# Substitutions in a nanobody against a GreA/GreB domain protein

The target is a transcription elongation factor GreA/GreB C-terminal domain-containing protein from unclassified Planctomycetota.

Target sequence: MLSEKIIITAYDYLRLRGWSNLDILKSDLDYFKKILSDMLDDADIVSPWEIPPEVVTMNSKVHLKDYQTQEELILSLVFPPDADLKKNRLSILTPLGVALLGSKVGQQIETRIEVKQLLYQPESAGDFHL

Starting nanobody, numbered sequentially along the chain: QVQLQESGGGLVAAGGSLRLSCAASGNFFLLGAMGWYRQAPGKERELVASISLRGRANYADSVKGRFTISRDNAKNTVYLAMASLKPEDTAVYYCAAALAGNFNDNLSNEEDYDYWGQGTQVTVSS

Backbone model:
């Protein structure tokens, strides 16, 4: 699942590269930093206005469906300081976070969770500072 | 929502062994750390053992060397193997799970655990 090449904006790439290199985090986070670093090494980098509207970017709001439980989730994919899962803000440095970045509407994650809809993509809304 | 279900409790003689299980269901892809707490009558609930998503374990001093926590991420189940049981281990044992964190993988702080099971009674007879 995480081995596919992704398309990412230059702005997201630069910010995410900073987080993938942070040395002071606990060991479990080192695992996700490594996954993120590998994804960034292989990514196709585009300008923010060139990103396809169906691609999950940082600060995007996504509607997910878990077909095993039939539960649905609405989450925003955020940088670690903004994370608060009780408010539906999911950190990039988590199992689901690294799997969501660069995924597309209709894509299945872990063959179980579908990205049903991208409710908000900053780039499509002209919010290039996010 | 995540739901936690404990099993494996019961009555056992001092010196005996038990193995507790806790299965997570629902949106368990959002979980990070899991753990076991216990509460004896008239006492506050206390940490017994916790385990990170990647398997790093932490134990209360009172159970080190006697209890082992483990997890099976494919089944989203955490286990507590309890050996050399003592009457003072008598308590209700609760499974707890934390949502995956951002910076903080705090295995010790009870308030960081977002989901709790209903508990299973362990009684150790003298």
């Amino acid at each position: 699942m995480l081995s596919e090449k992704i398309i990412i904006t230059a702005y997201d790439y630069l910010r995410l590269r900073g987080w993938s290199n942070l040395d002071i985090l606990k060991s479990d986070l080192d695992y996700f930093k490594k996954i993120l670093s590998d994804m960034l090494d292989d990514a196709d980098i585009v300008s923010p206005w060139e990103i396809p509207p169906e691609v999950v970017t940082m600060n995007s709001k996504v509607h997910l469906k878990d077909y095993q439980t039939q539960e649905e989730l609405i989450l925003s994919l955020v940088f670690p300081p903004d994370a608060d899962l009780k408010k539906n803000r999911l950190s990039i440095l988590t199992p689901l976070g690294v799997a969501l970045l660069g995924s597309k509407v209709g894509q299945q994650i872990e063959t179980r969770i579908e990205v049903k809809q991208l409710l908000y993509q900053p780039e499509s809304a002209g919010d290039f500072h996010l | 929502q995540v739901q936690l279900q404990e099993s494996g409790g019961g009555l056992v003689a001092a010196g005996g062994s038990l193995r507790l299980s806790c299965a997570a269901s629902g949106n368990f892809f959002l979980l990070g750390a899991m753990g076991w707490y216990r509460q004896a009558p008239g006492k506050e609930r206390e940490l017994v053992a916790s385990i990170s998503l990647r398997g790093r374990a932490n134990y209360a001093d009172s159970v080190k060397g006697r209890f082992t926590i483990s997890r099976d991420n494919a089944k989203n189940t955490v286990y507590l193997a309890m050996a050399s049981l003592k009457p003072e281990d008598t308590a209700v044992y609760y499974c707890a799970a934390a949502l995956a964190g951002n910076f903080n993988d705090n295995l010790s702080n009870e308030e960081d655990y977002d989901y709790w099971g209903q508990g299973t009674q362990v009684t150790v007879s003298s």

All structures and effects are computational predictions, with no experimental confirmation.

## Design 1

Consider leucine 30 to arginine with serine 52 to glycine. The pair is predicted to hurt binding. In the starting nanobody, Leu30 in CDR1 rests against target Leu85, and Ser52 in CDR2 hydrogen-bonds to target Asp28. The variant has no reliable pose, but a charge at a hydrophobic contact or the loss of the hydroxyl could be responsible.

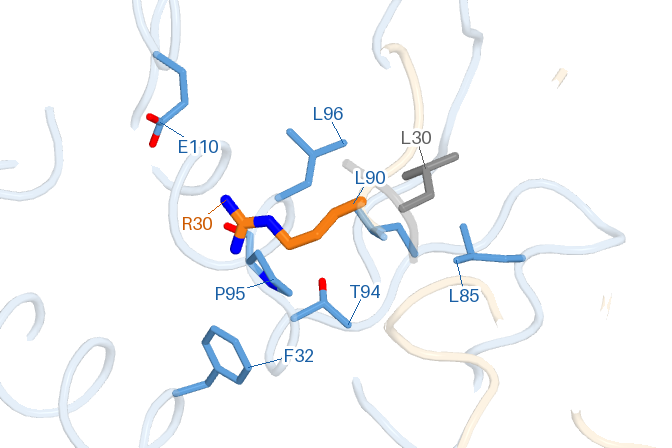
Leucine 30 to arginine, overlaid on the earlier pose near target Leu85, with the old side chain gray, the new orange and target residues blue. Each close-up shows one of several predicted models, with close polar atoms joined by dashes; the discussion ignores those that don't recur across predictions.

## Design 2

Changing arginine 54 to histidine, phenylalanine 103 to leucine and asparagine 106 to glutamate leaves predicted binding about the same. In CDR2, His54 still lies against target Asp28 and Tyr31, but both its backbone and Ser52 lose their hydrogen bonds to that aspartate. In CDR3, Leu103 keeps target Pro80 and trades target Trp19 for Leu29, while Glu106 gives up a faint contact with target Lys26. These changes may be minor or may offset one another. The starting nanobody remains the best design so far.

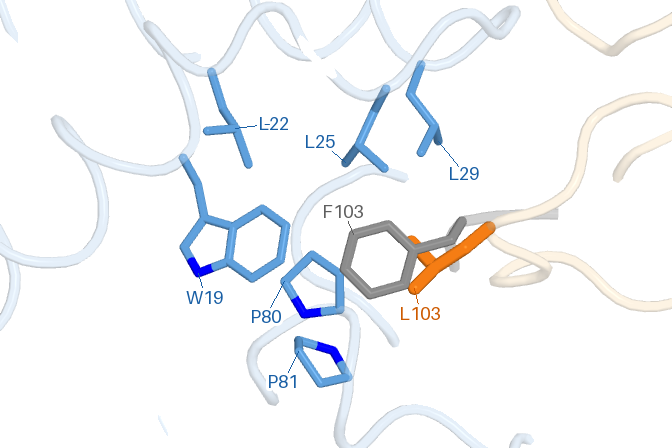
Phenylalanine 103 to leucine, with target Trp19, Leu29 and Pro80.

## Design 3

Checked computationally, phenylalanine 29 to aspartate looks like a large downgrade. Phe29 in CDR1 lies against target Arg112 and Ile113. The variant cannot be placed with confidence, but a short, charged side chain probably cannot replace the ring's nonpolar surface.

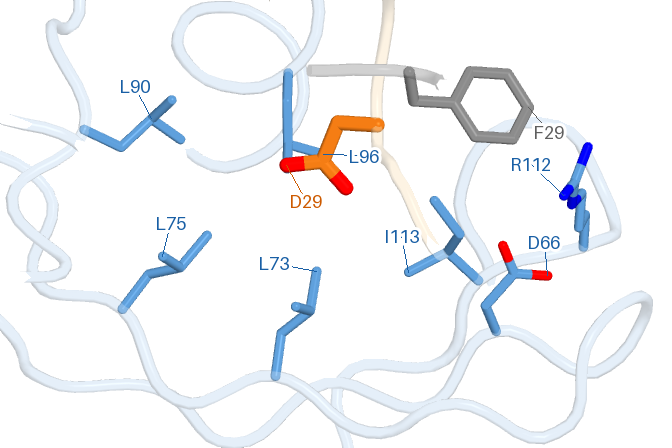
Phenylalanine 29 to aspartate, overlaid on the earlier pose near target Arg112 and Ile113.

## Design 4

Next to the best design so far, the variant with phenylalanine 103 to valine and aspartate 105 to asparagine is predicted to bind worse. In CDR3, Phe103 covers target Trp19 and Pro80, while Asp105 sits near the like charge of target Asp28. The new pose is uncertain, but lost aromatic packing may outweigh any relief of repulsion.

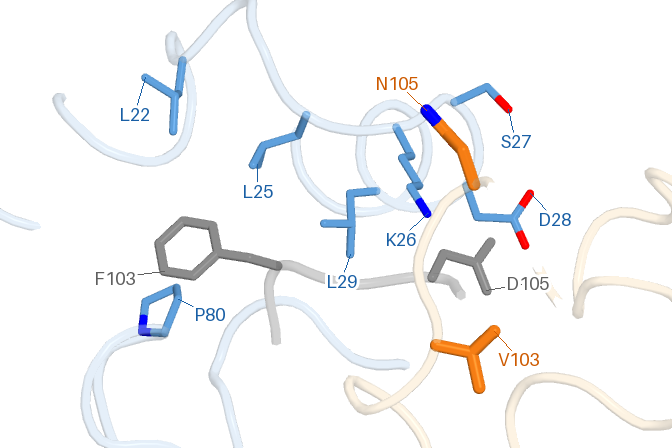
Phenylalanine 103 to valine and aspartate 105 to asparagine, overlaid on the earlier pose near target Asp28 and Pro80.

## Design 5

After leucine 30 to tyrosine, predicted binding deteriorates sharply. Leucine offers target Leu85 a compact aliphatic partner. A larger ring with a polar tip may fit poorly there, although no dependable pose emerges to show it.

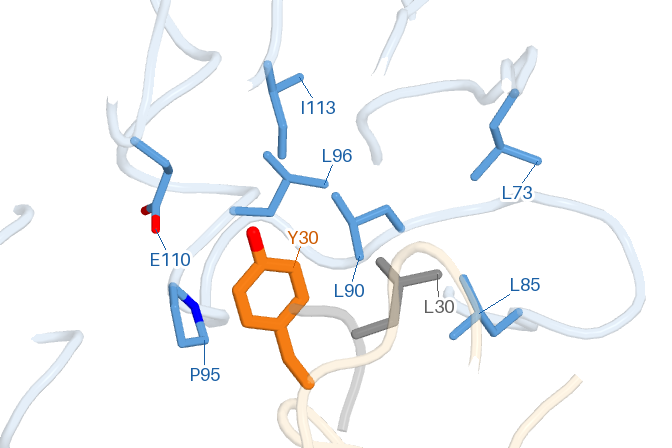
Leucine 30 to tyrosine, with target Leu85, Leu90 and Leu96.

## Design 6

Consider glycine 101 to leucine, which is predicted to hurt binding greatly. Gly101 in CDR3 only grazes target Ser91 and Thr94, and the variant's placement is unresolved. Leucine may alter the loop's shape, but such light contacts do not explain the loss.

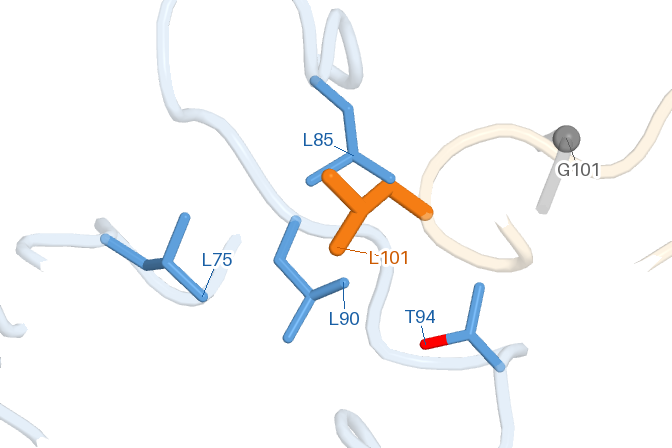
Glycine 101 to leucine, overlaid on the earlier pose near target Leu85 and Thr94.

## Design 7

Changing asparagine 102 to proline greatly weakens predicted binding. Asn102 in CDR3 hydrogen-bonds to the backbone of target Pro80 and touches target Ala83. Proline cannot donate a hydrogen bond and also restricts the backbone. Either could matter, though the variant's own contacts are uncertain.

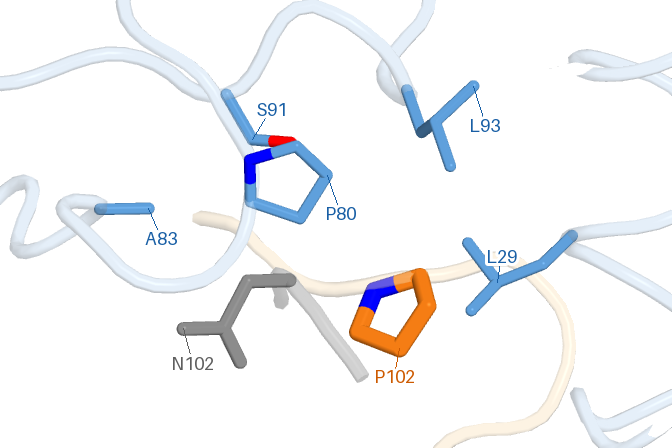
Asparagine 102 to proline, overlaid on the earlier pose near target Pro80 and Ala83.

## Design 8

In the calculation, glycine 101 to alanine looks like a severe downgrade. Glycine's light touch on target Ser91 and Thr94 gives way to a poorly defined complex. Since only a methyl group is added, a change in the loop's preferred conformation is a plausible cause.

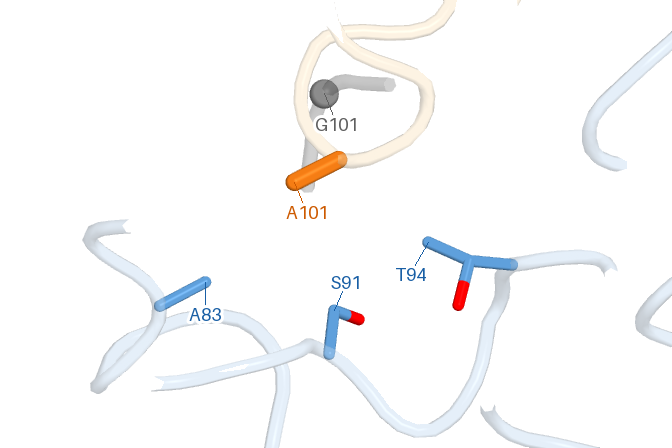
Glycine 101 to alanine, with target Ala83, Ser91 and Thr94.

## Design 9

Compared with the best design so far, the variant with glycine 26 to valine and leucine 99 to isoleucine is expected to bind worse. Gly26 in CDR1 skirts target Asp66, Thr69, Glu71 and Arg112, and Leu99 in CDR3 leans on target Leu85. Both replacements branch next to the backbone and could strain their loops, but no trustworthy pose shows this.

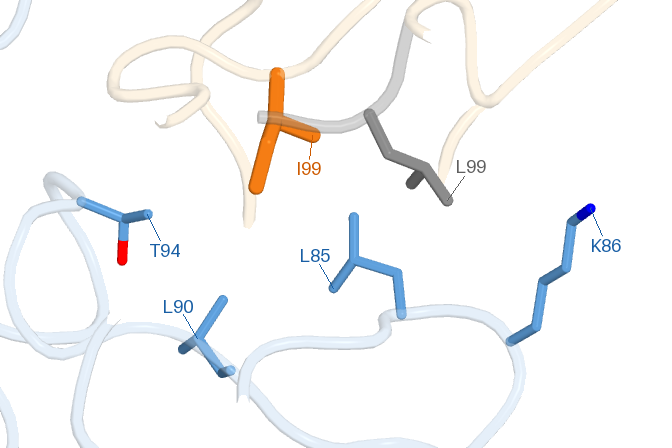
Leucine 99 to isoleucine, with target Leu85 and Lys86.

## Design 10

After phenylalanine 28 to tyrosine, leucine 30 to phenylalanine and leucine 99 to phenylalanine, modelled binding deteriorates steeply. Phe28 in CDR1 lies against target Arg112, and both leucines meet target Leu85. The new rings may crowd that shared partner, but the pose is unreliable and the substitutions are not separated.

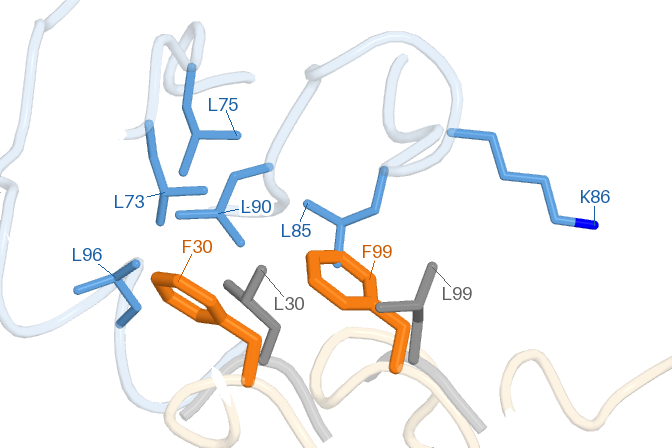
Leucines 30 and 99 to phenylalanine, overlaid on the earlier pose around target Leu85.

## Design 11

Take phenylalanine 28 to lysine with leucine 53 to isoleucine. Together they are predicted to hurt binding severely. Lysine puts a positive charge where a ring met target Arg112. Isoleucine may disturb CDR2, where Leu53 fits against target Phe32 and Pro95 and its backbone hydrogen-bonds to target Asp28. With no settled pose, either explanation is possible. The starting nanobody is still the best design so far.

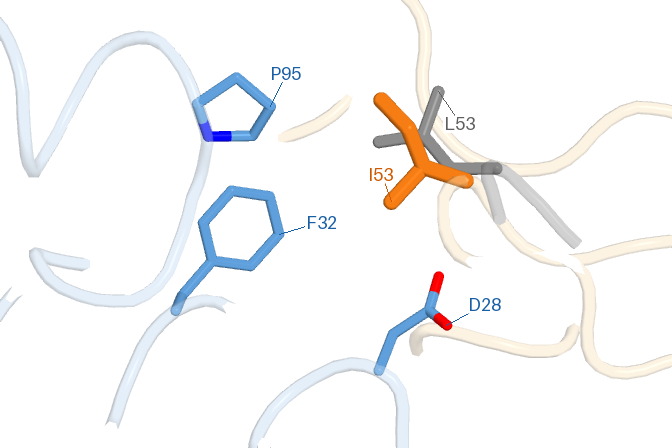
Leucine 53 to isoleucine, with target Asp28, Phe32 and Pro95.

## Design 12

Combining phenylalanine 28 to tyrosine, arginine 54 to threonine and phenylalanine 103 to tyrosine strengthens predicted binding. Tyr28 keeps its ring against target Arg112 and adds a hydrogen bond to it. Thr54 preserves the backbone bond to target Asp28 and the packing with target Asp28 and Tyr31, while adding its own hydrogen bond to the aspartate. Nanobody Arg56 gains a salt bridge to that same residue. Tyr103 stays on target Pro80 but exchanges target Trp19 for Leu29.

The added polar contacts probably help, though no substitution can be credited alone. All three are carried forward.

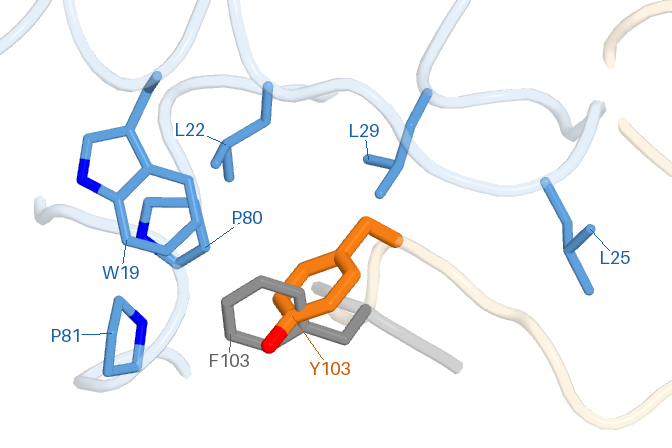
Phenylalanine 103 to tyrosine, with target Trp19, Leu29 and Pro80.

## Design 13

Checked computationally on this new background, leucine 30 to tyrosine looks like a large downgrade. As in design 5, replacing the leucine that meets target Leu85 leaves no credible pose. The repetition suggests a local misfit, and Leu30 stays.

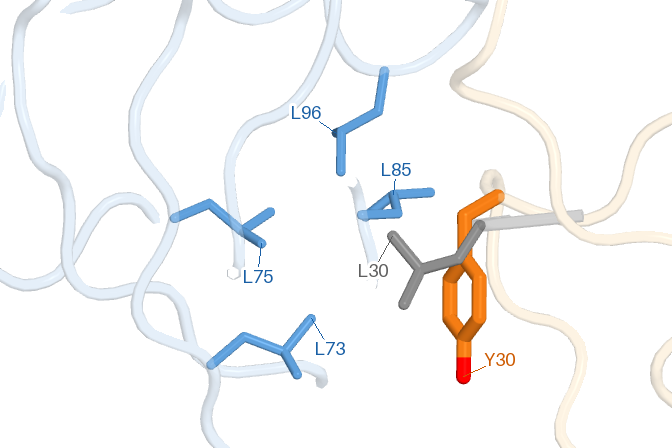
Leucine 30 to tyrosine, with target Leu73, Leu75, Leu85 and Leu96.

## Design 14

Next to the best design so far, the phenylalanine 29 to tyrosine variant is predicted to bind better. Phe29 at this stage contacts target Leu73, Leu96 and Ile113. Tyrosine keeps these, reaches target Arg112 and Asp66, and hydrogen-bonds to the latter. Elsewhere, nanobody Asp105 meets target Ser27, and nanobody Arg56 loses its salt bridge.

Read alongside design 3, this suggests that polarity helps here when the ring remains to cover the hydrophobic patch. Tyr29 is kept.

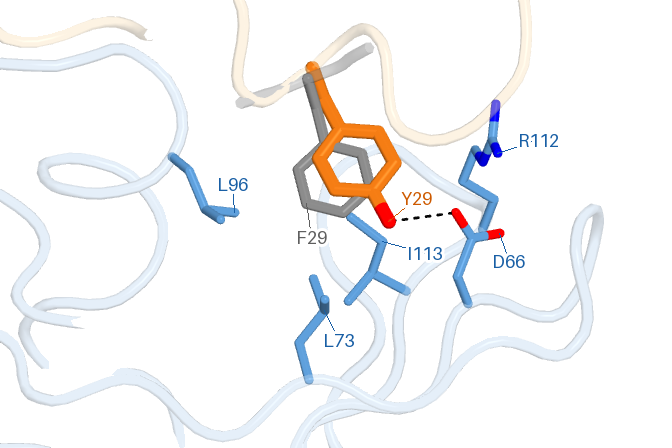
Phenylalanine 29 to tyrosine, with target Asp66, Leu73, Leu96 and Ile113.

## Design 15

After leucine 107 to proline, predicted binding improves. Neither residue makes lasting contact with the target from this CDR3 position. Nanobody Arg56 regains its salt bridge with target Asp28, while nanobody Tyr103 and Asp105 lose their packing with target Leu29 and Ser27, respectively. The contacts give no clear explanation, but proline may stiffen the loop in a useful shape. Pro107 is carried forward.

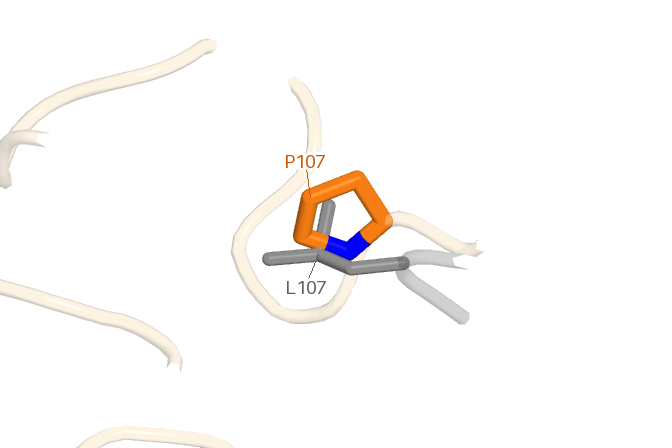
Leucine 107 to proline, with no target residue near enough to draw.

## Design 16

Consider leucine 30 to valine with glycine 101 to alanine. The pair is predicted to hurt binding greatly. Valine may be too short to reach target Leu85, and alanine replaces a glycine that brushes target Ala83, Ser91 and Thr94. The pose is uncertain, and design 8 suggests that alanine alone could account for the loss. Neither is kept.

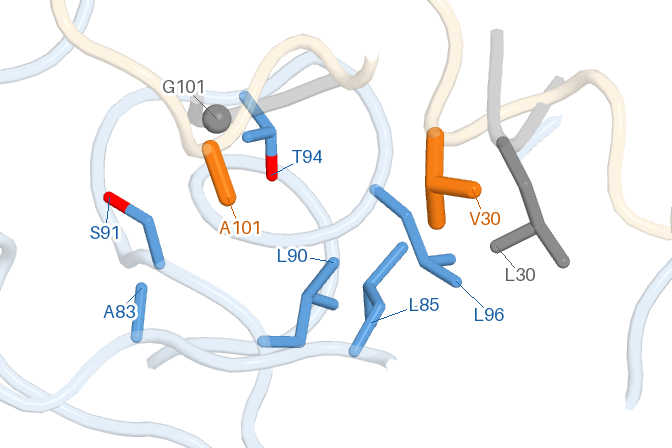
Glycine 101 to alanine and leucine 30 to valine, with target Leu85, Ser91 and Thr94.

## Design 17

Changing glycine 101 to aspartate and tyrosine 103 to phenylalanine strengthens predicted binding. Asp101 has no persistent target contact, where glycine had only faint ones. Tyr103 has no stable partner by this stage, whereas Phe103 settles against target Trp19 and Pro80. Between them, nanobody Asn102 gains packing with target Leu29 and a hydrogen bond to target Ser91. Nanobody Asn27 switches its hydrogen bond from target Asp66 to Glu71, against which framework Gln1 stops packing.

Position 101 can therefore accept a side chain. Aspartate may support a turn that alanine and leucine disfavor, but its effect cannot be separated from that of Phe103. Both are kept.

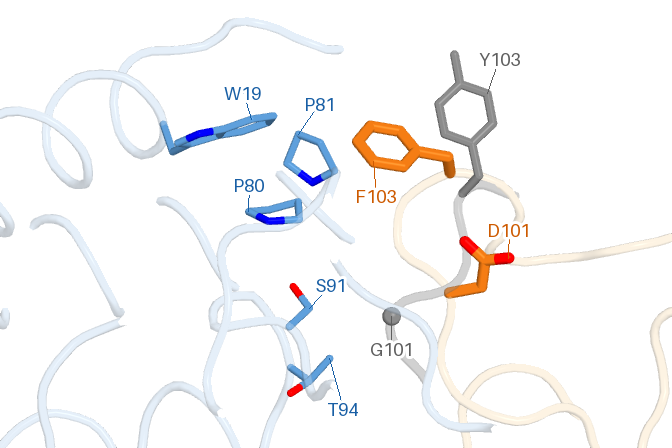
Tyrosine 103 to phenylalanine and glycine 101 to aspartate, with target Trp19, Pro80 and Ser91.

## What the target wants from a binder

Design 17 is the best overall, with a confidently modelled interface and far better predicted binding than the start. It differs from the start by Tyr28, Tyr29, Thr54, Asp101 and Pro107.

Final sequence: QVQLQESGGGLVAAGGSLRLSCAASGNYYLLGAMGWYRQAPGKERELVASISLTGRANYADSVKGRFTISRDNAKNTVYLAMASLKPEDTAVYYCAAALADNFNDNPSNEEDYDYWGQGTQVTVSS

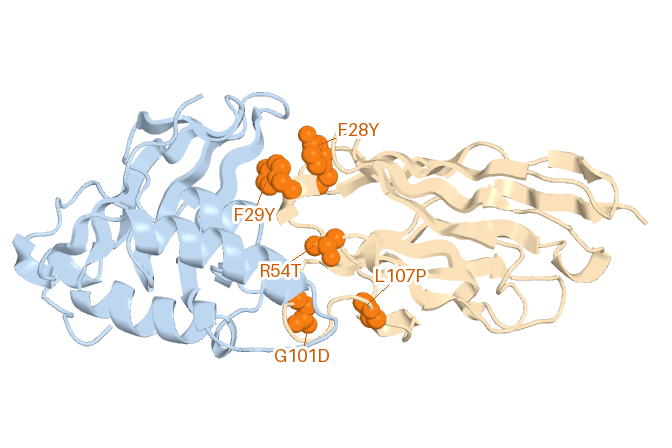
The whole final complex, with the target pale blue, the nanobody pale orange and side chains that differ from the start as orange spheres.

In CDR1, the predictions favor rings that both pack and hydrogen-bond: Tyr28 on target Arg112, and Tyr29 across the hydrophobic patch beside target Asp66. They favor leucines at nanobody positions 30 and 99 against target Leu85, and at 53 against target Phe32 and Pro95. Target Asp28 is suited by the hydroxyls and positive charge of nanobody Ser52, Thr54 and Arg56. In CDR3, the favored combination has a hydrogen-bonding Asn102, Phe103 on target Trp19 and Pro80, and Asp114 paired with target Lys86, with Pro107 and perhaps Asp101 helping indirectly.

The predictions disfavor aspartate at nanobody position 29, tyrosine at 30, alanine or leucine at 101, and proline at 102. Other replacements of the three leucines, and lysine at 28, also warrant caution, although they appear only alongside other substitutions.